Nanobody recognition of a small CPxCG-related zinc finger protein

The surface that this nanobody covers on the small CPxCG-related zinc finger protein is largely helical. Leucine, valine and alanine side chains form a nonpolar patch, with acidic residues around it on the helices and neighbouring loops.

The target sequence: MPPSNPDGDEPRVPVVCPDCETTSRVPLSDLADSIERHNDQLHDGEDVAEVDPDVADSLADLVATDLGLLEEE

The starting nanobody, 122 residues long: EVQLVESGGGLVQPGRSLTLSCAASGFSIGLKINGWYRQAPGKQRELVAAIILRKPVYADSVKGRFTISRDNAKNSIYLQMNSLRPEDTALYYCALGDLVKYLLGLDAEDYWGQGTQVTVSS

Predicted starting complex, target first:
């Protein structure tokens, strides 16, 4: 009965920075602040770091379906 | 304070094109949902197009004819409307929502412009 890692308590979203060539997993509730902080500290406020493109595509599809844009079959 | 100002509407003949613009000011934003809505007289407001995490999505009624885009440097959102039809006649609004609050199930504060009228008529 090993306890799981507590990582499963809050969703984490991969954030990539193409200029730094890094990936980090960021809690969803801290997502916007983490991206902003990275860009401010390392990229002079430019929008460089972003949600991993594959994950972003999946999130966009989920939200678009919930908004009614993708269920028009 | 966030403000959204639409422009570019007008009266055009069917088959012609218009480009709508939405300039945003007063808000330093994390992740957003940027959308265009429209409301024709006597109808409910409907979502036409949105950009979600840099991915554009469209209502079926406008796919292939409308293109949404965003220019982060100008803090502006655009809707290119081609092959316009009389049923596209409506008051068009741009909207800005907070994606993270939306995903967390929180009450995201949506920001709306005042709208720009598009009329497609012979």
């Amino acid at each position: 009965m090993p306890p799981s890692n507590p990582d499963g308590d809050e969703p984490r979203v991969p954030v990539v920075c193409p200029d730094c060539e890094t990936t980090s997993r960021v809690p969803l509730s801290d997502l916007a602040d983490s991206i902003e902080r990275h860009n401010d500290q390392l990229h002079d406020g430019e929008d460089v770091a972003e949600v991993d493109p594959d994950v972003a595509d999946s999130l966009a599809d989920l939200v678009a379906t919930d908004l009614g844009l993708l269920e028009e079959e | 304070e966030v403000q959204l100002v639409e422009s570019g509407g007008g009266l055009v003949q069917p088959g012609r094109s218009l480009t709508l613009s939405c300039a945003a000011s007063g808000f330093s934003i994390g992740l957003k949902i940027n959308g265009w809505y429209r409301q024709a007289p006597g109808k409910q407001r409907e979502l036409v197009a949105a950009i979600i995490l840099r991915k554009p999505v469209y209502a079926d009624s406008v796919k292939g004819r409308f293109t949404i885009s965003r220019d982060n440097a100008k803090n502006s959102i655009y809707l290119q409307m081609n092959s316009l039809r009389p049923e596209d006649t409506a008051l068009y609004y741009c909207a800005l929502g907070d994606l993270v609050k939306y995903l967390l199930g929180l009450d995201a504060e949506d920001y709306w412009g005042q709208g720009t009228q598009v009329t497609v008529s012979s």

Residues are numbered sequentially along each chain, not by an antibody scheme. All structures and binding effects here are computed rather than measured, and may be mistaken. Each mutant is made from, and compared with, the best design so far, called the parent sequence.

1. At first look, Val57 to Leu with Leu103 to Ile seems neutral for predicted binding. In CDR2, Leu57 keeps the valine's contacts with target Ala64 and Leu69 and also reaches Leu70. In CDR3, Ile103 stays against target Leu28 and Leu59 and adds Val63. These conservative exchanges bring no evident benefit, and the parent sequence stands.

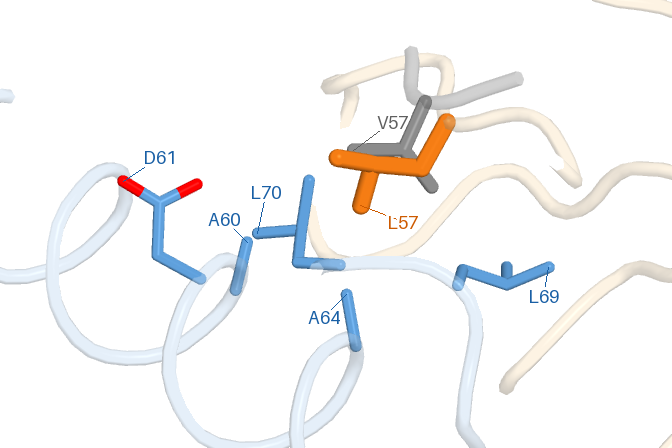
Val57 to Leu, with the old side chain in gray, the new one in orange and target residues, including Ala64, Leu69 and Leu70, in blue. Here and below, any dashes link polar atoms that lie close in one sampled model; the description keeps to bonds found in a majority of the models.

2. If the binder takes on Ile52 to Met and Arg54 to Tyr, both in CDR2, its engagement is predicted to be impaired. In the parent sequence, Ile52 rests on target Ala60, Val63 and Ala64, and Arg54 forms a salt bridge with target Glu50. The mutant cannot be placed reliably on the target, so its contacts offer no explanation.

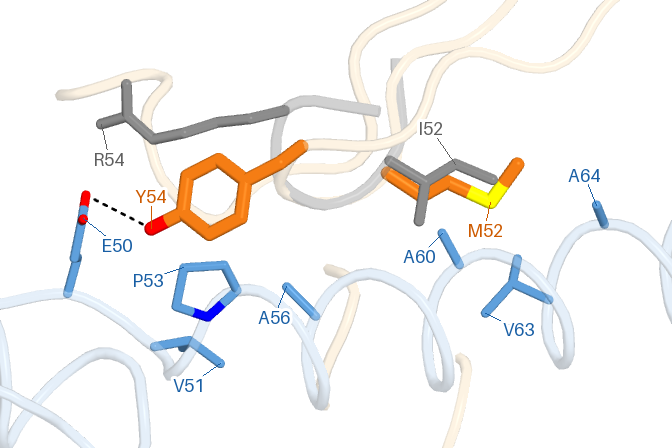
Ile52 to Met and Arg54 to Tyr, with target Glu50, Ala60, Val63 and Ala64.

3. The computed effect of Ile52 to Glu and Val57 to Leu is a large reduction in binding. Again no dependable bound structure emerges. Since Leu57 appears tolerated in mutant 1, suspicion falls on Glu52, which would bring a charge against nonpolar target Ala60, Val63 and Ala64.

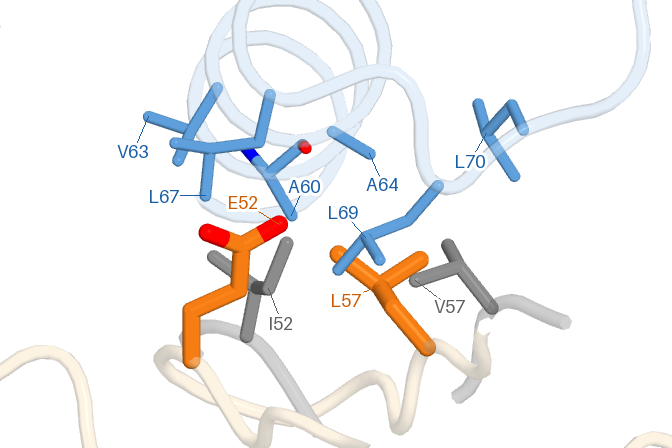
Ile52 to Glu and Val57 to Leu, with target Ala60, Val63, Ala64 and Leu69.

4. The binder bearing Gly30 to Arg and Leu53 to Phe is predicted to engage the target more tightly than the parent sequence does. In CDR1, where glycine has no lasting contact, Arg30 lies against target Asp47 and forms a salt bridge with it. In CDR2, Phe53 retains the leucine's contacts with target Ala56 and Leu59 and extends to Val51. Either edit could contribute, and both are carried forward.

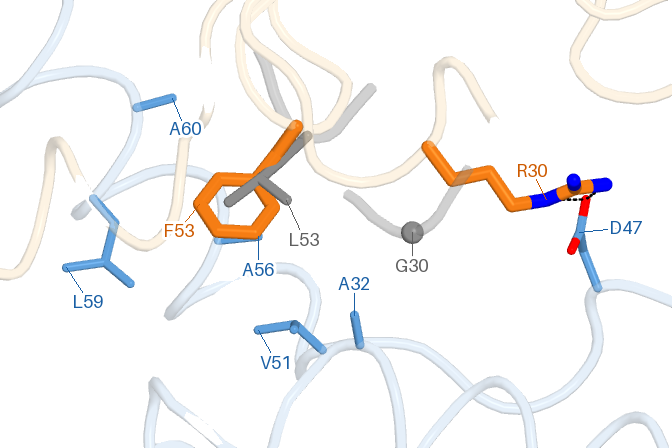
Gly30 to Arg and Leu53 to Phe, with target Asp47, Val51, Ala56 and Leu59.

5. With Arg30 to Ser, modelled binding weakens. The short, uncharged serine loses both the packing and the salt bridge with target Asp47. This lone edit suggests that the arginine's reach and charge matter in their own right.

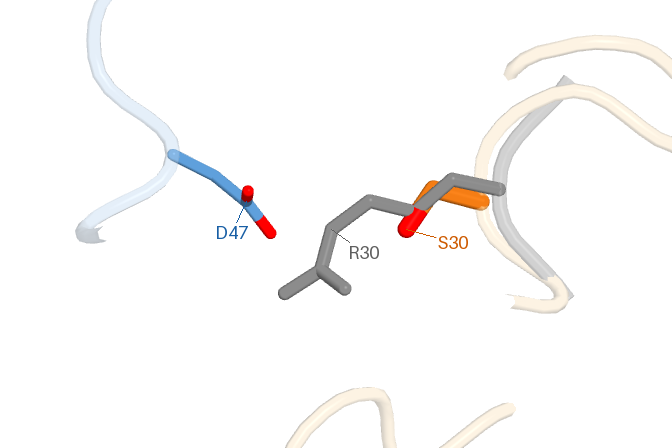
Arg30 to Ser, with target Asp47.

6. Val57 to Ile with Leu99 to Tyr seems to hurt predicted binding severely. Ile57 keeps target Ala64 and Leu69 and adds Leu70, just as leucine does there. In CDR3, Leu99 only grazes target Val63, and Tyr99 merely brushes Leu28, Leu31 and Val63, while binder Ile33 gains contact with that same valine. The bulky, polar tyrosine may fit poorly, but the contacts do not establish the cause.

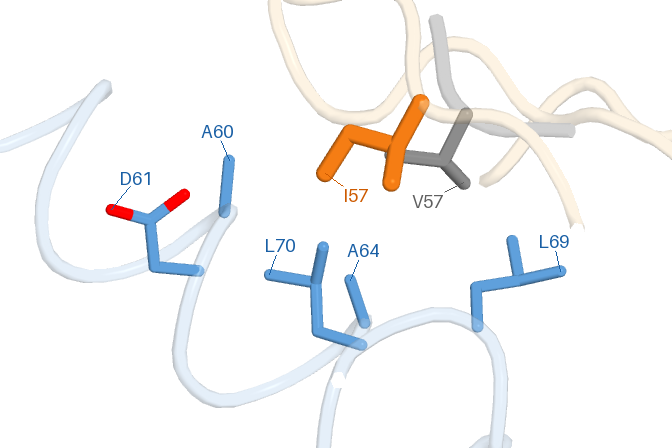
Val57 to Ile, with target Ala64, Leu69 and Leu70.

7. If the binder takes on Val57 to Pro and Leu103 to Asp, its engagement is expected to suffer. Pro57 still meets target Ala64 and Leu69, but Asp103 gives up the leucine's hold on target Leu28, Leu59 and Val63. Binder Tyr102 loses its hydrogen bond to target Asp66 and its contact with Leu67, which binder Leu104 now touches. A carboxylate facing a nonpolar patch is the likelier cause.

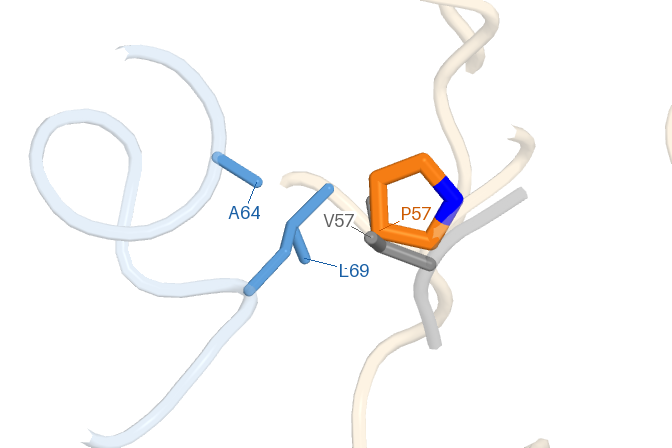
Val57 to Pro, with target Ala64 and Leu69.

8. The predicted effect of Lys55 to Phe, judged against the parent sequence, is a reduction in binding. This CDR2 position keeps its contact with target Ala60 and gains Leu70, but forfeits the salt bridge to Asp61. The added nonpolar contact apparently does not repay the lost charge pair.

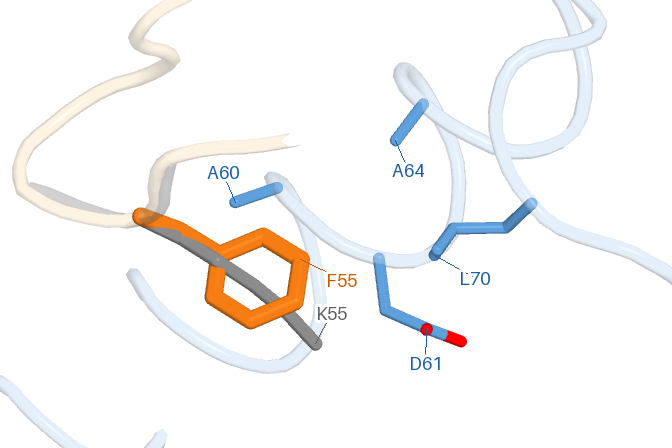
Lys55 to Phe, with target Ala60, Asp61 and Leu70.

9. The binder bearing Ala50 to Leu and Leu99 to Ile is modelled to bind less tightly than the parent sequence. Glancing contacts become full ones, for Leu50 in CDR2 with target Leu69 and for Ile99 with target Val63, and binder Leu31 reaches target Ile35. These gains leave the decline unexplained.

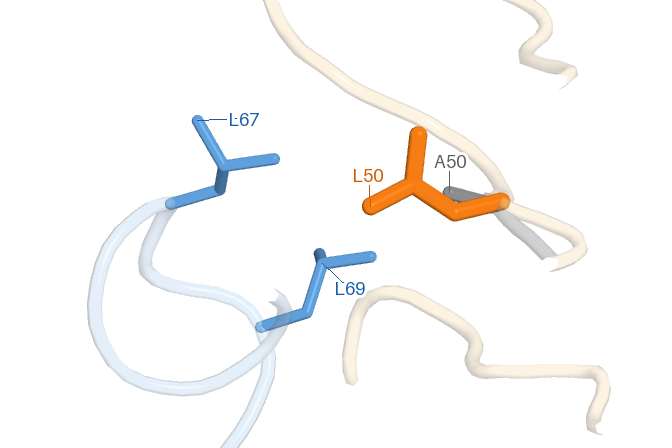
Ala50 to Leu, with target Leu67 and Leu69.

10. With Phe53 to Asn, predicted binding weakens sharply. The ring covers target Val51, Ala56 and Leu59, whereas the small polar amide scarcely reaches Ala56. Binder Arg30, Leu31 and Val57 also lose packing against target Asp47, Ala32 and Ala64, respectively, which suggests that the ring helps to seat both CDR1 and CDR2.

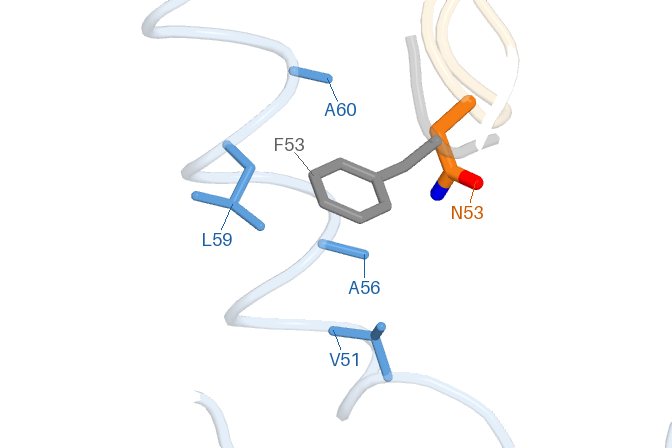
Phe53 to Asn, with target Val51, Ala56 and Leu59.

11. On the binder, Leu31 to Phe with Asp110 to Thr seems to help predicted binding. Phe31 in CDR1 keeps the contacts with target Leu31 and Ala32 and adds Ile35. Binder Arg30 loses its packing against target Asp47 but retains the salt bridge. Position 110 in CDR3 has no stable contact before or after, though shedding a negative charge could suit an acidic target. The contributions cannot be separated, and both edits enter the parent sequence.

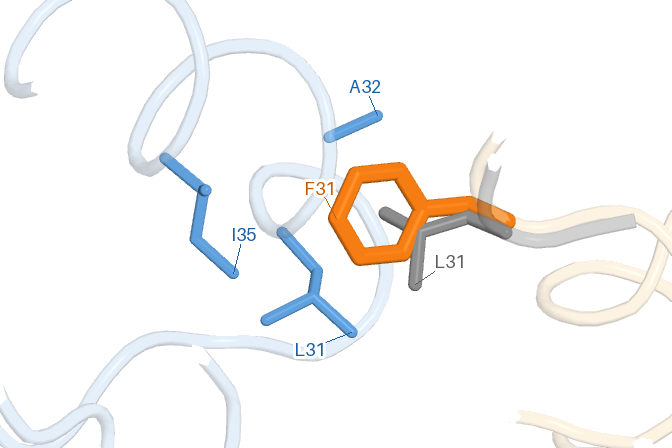
Binder Leu31 to Phe, with target Leu31, Ala32 and Ile35.

12. If the binder takes on Phe31 to Ile and Val100 to Ile, its engagement is expected to be greatly impaired. Ile31 retains target Ala32 but loses Leu31 and Ile35. In CDR3, Ile100 keeps target Leu28 and picks up target Leu31. Loss of the broad aromatic face is the more plausible cause, although the edits are not tested apart.

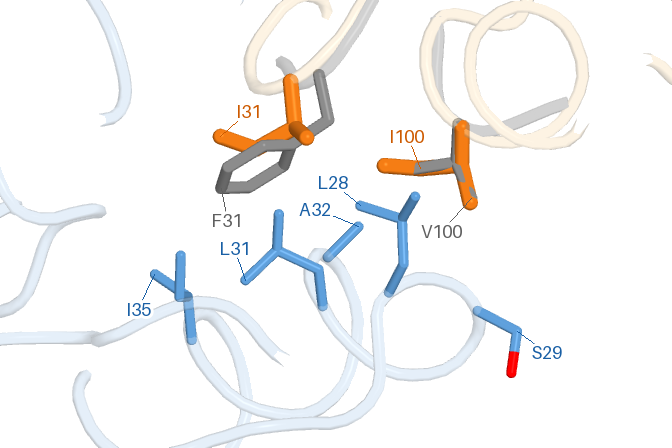
Phe31 to Ile and Val100 to Ile, with target Leu28, Leu31, Ala32 and Ile35.

13. The computed effect of Arg30 to His and Tyr102 to His is reduced binding. His30 only skims target Glu36 and Asp47, and the salt bridge is gone. His102 in CDR3 preserves the hydrogen bond to target Asp66 and the contact with Val63, but loses packing against Asp66 and Leu67. Smaller and mostly uncharged, histidine appears an incomplete substitute at both sites.

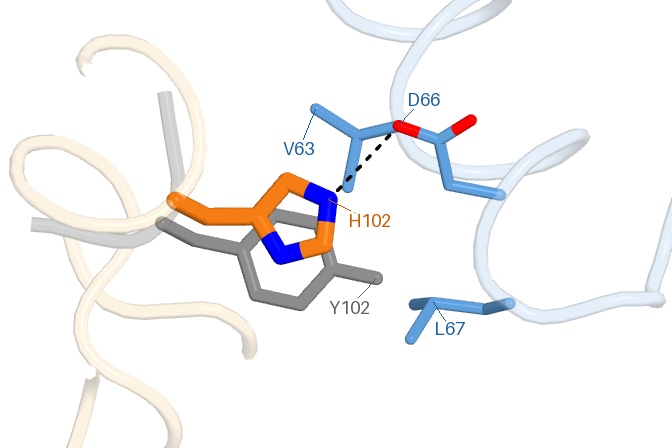
Tyr102 to His, with target Val63, Asp66 and Leu67.

14. The binder bearing Ile33 to Trp and Arg54 to Tyr is predicted to bind far less tightly than the parent sequence. In CDR1, Ile33 lightly touches target Val63 and Leu67, while Trp33 finds no stable contact. Tyr54 trades the salt bridge with target Glu50 for a hydrogen bond to the backbone of target Val51 and packing against Ala56. The lost charge pair, the indole's bulk or both may be responsible.

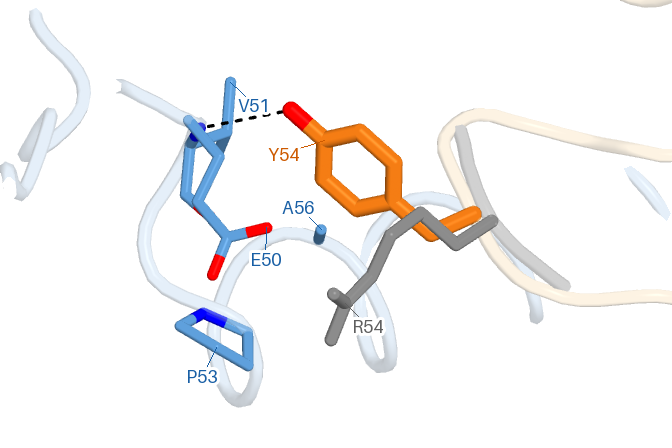
Arg54 to Tyr, with target Glu50, Val51 and Ala56.

15. With Phe53 to Val, modelled binding weakens greatly. In the present parent sequence the ring spans target Leu31, Val51, Ala56 and Leu59, of which valine reaches only Ala56. Together with the asparagine mutant, this implies that nonpolar character alone is insufficient here and that size matters.

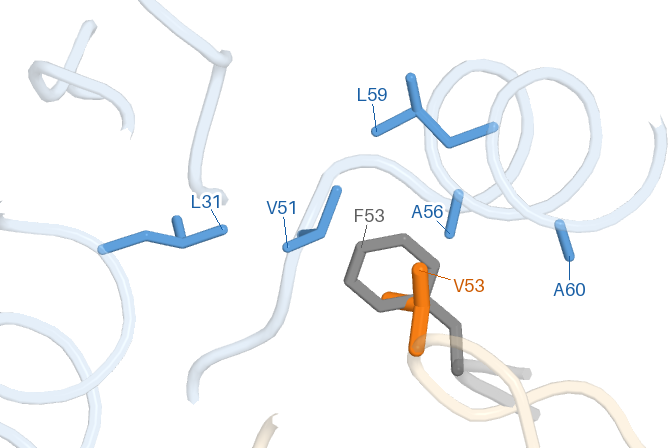
Phe53 to Val, with target Leu31, Val51, Ala56 and Leu59.

16. Arg54 to Lys seems to leave predicted binding about the same. Lysine maintains the salt bridge with target Glu50, so a positive charge on a long side chain appears to suffice. The parent sequence keeps its arginine.

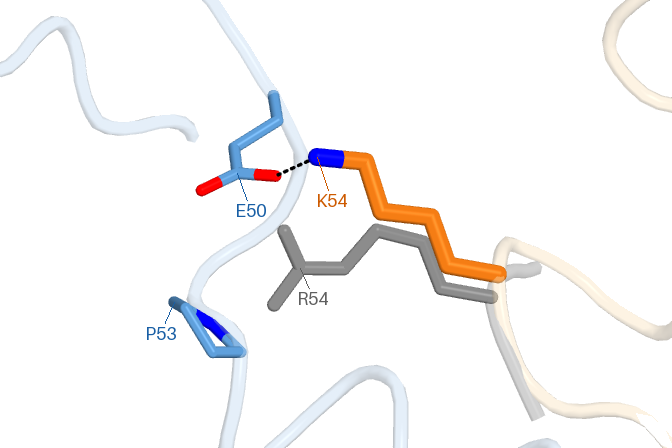
Arg54 to Lys, with target Glu50 and Pro53.

17. If the binder takes on Ile52 to Met and Ala59 to Val, its engagement is predicted to be severely impaired. Met52 meets target Ala60, Val63 and Ala64 as isoleucine does. Val59, also in CDR2, loses the alanine's faint contact with target Leu69, while binder Leu99 settles against target Val63. These small shifts do not explain so large a loss. Both mutants containing Met52 fare poorly, but neither isolates it.

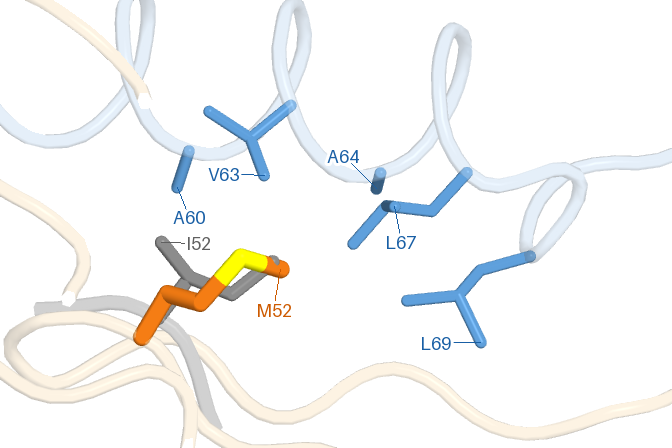
Ile52 to Met, with target Ala60, Val63 and Ala64.

18. The predicted effect of Gly97 to Thr, judged against the parent sequence, is an improvement in binding. Neither residue at this CDR3 position has a persistent contact with the target, but binder Ile33 now rests against target Leu67. Threonine may act indirectly, by restricting a backbone that glycine leaves flexible. The edit is retained.

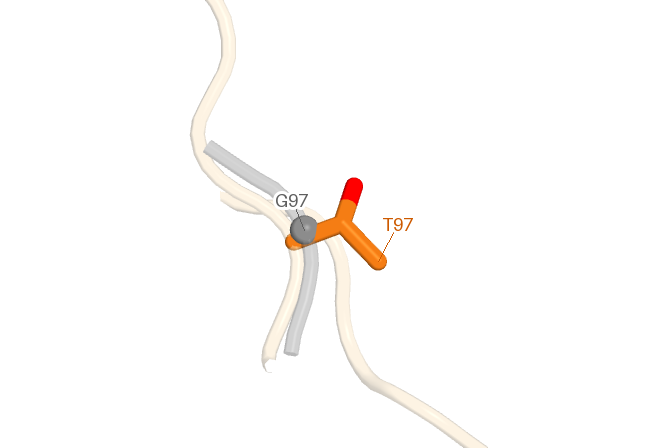
Gly97 to Thr, with no target residue near enough to be drawn.

Mutant 18 is the best design overall. It differs from the start by Gly30 to Arg, Leu31 to Phe, Leu53 to Phe, Gly97 to Thr and Asp110 to Thr. Its predicted binding is far better than that of the starting nanobody, and its interface is modelled with confidence.

The final sequence: EVQLVESGGGLVQPGRSLTLSCAASGFSIRFKINGWYRQAPGKQRELVAAIIFRKPVYADSVKGRFTISRDNAKNSIYLQMNSLRPEDTALYYCALTDLVKYLLGLDAETYWGQGTQVTVSS

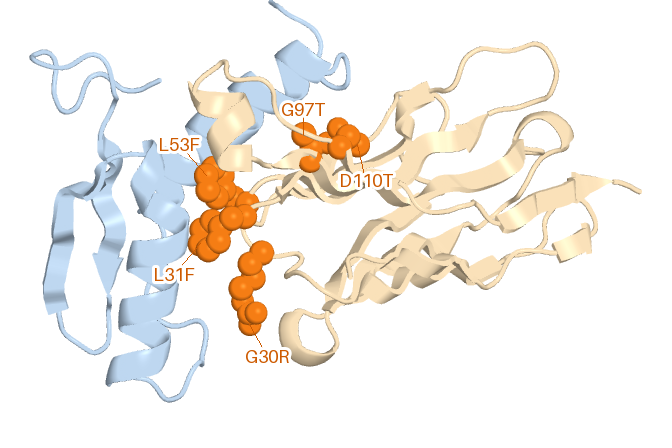
The final complex, with the target in pale blue, the binder in pale orange and the side chains that differ from the start as orange spheres.

Against this target, the predictions favor a nonpolar centre with positive charges around it. Phenylalanine is preferred at binder position 53, over target Val51, Ala56 and Leu59, and, on the evidence of paired edits, at position 31, over target Ala32 and Ile35. Aliphatic binder residues Ile33, Leu47, Ile52 and Val57 cover the target from Ala60 to Leu69, while binder Val100, Leu103 and Leu104 gather around target Leu28. Binder Tyr102 combines packing with a hydrogen bond to target Asp66, and threonine is favored over glycine at binder position 97.

Around this centre, binder Arg30, Arg54 and Lys55 pair with target Asp47, Glu50 and Asp61, respectively, and lysine serves about equally at position 54. The predictions disfavor removing these charges or putting a small residue at position 53. Less directly, since the edits come in pairs, they disfavor acidic residues at binder positions 52 and 103, methionine at 52, and added bulk at 33, 50, 59 and 99. Extra contact alone is no assurance of better predicted binding.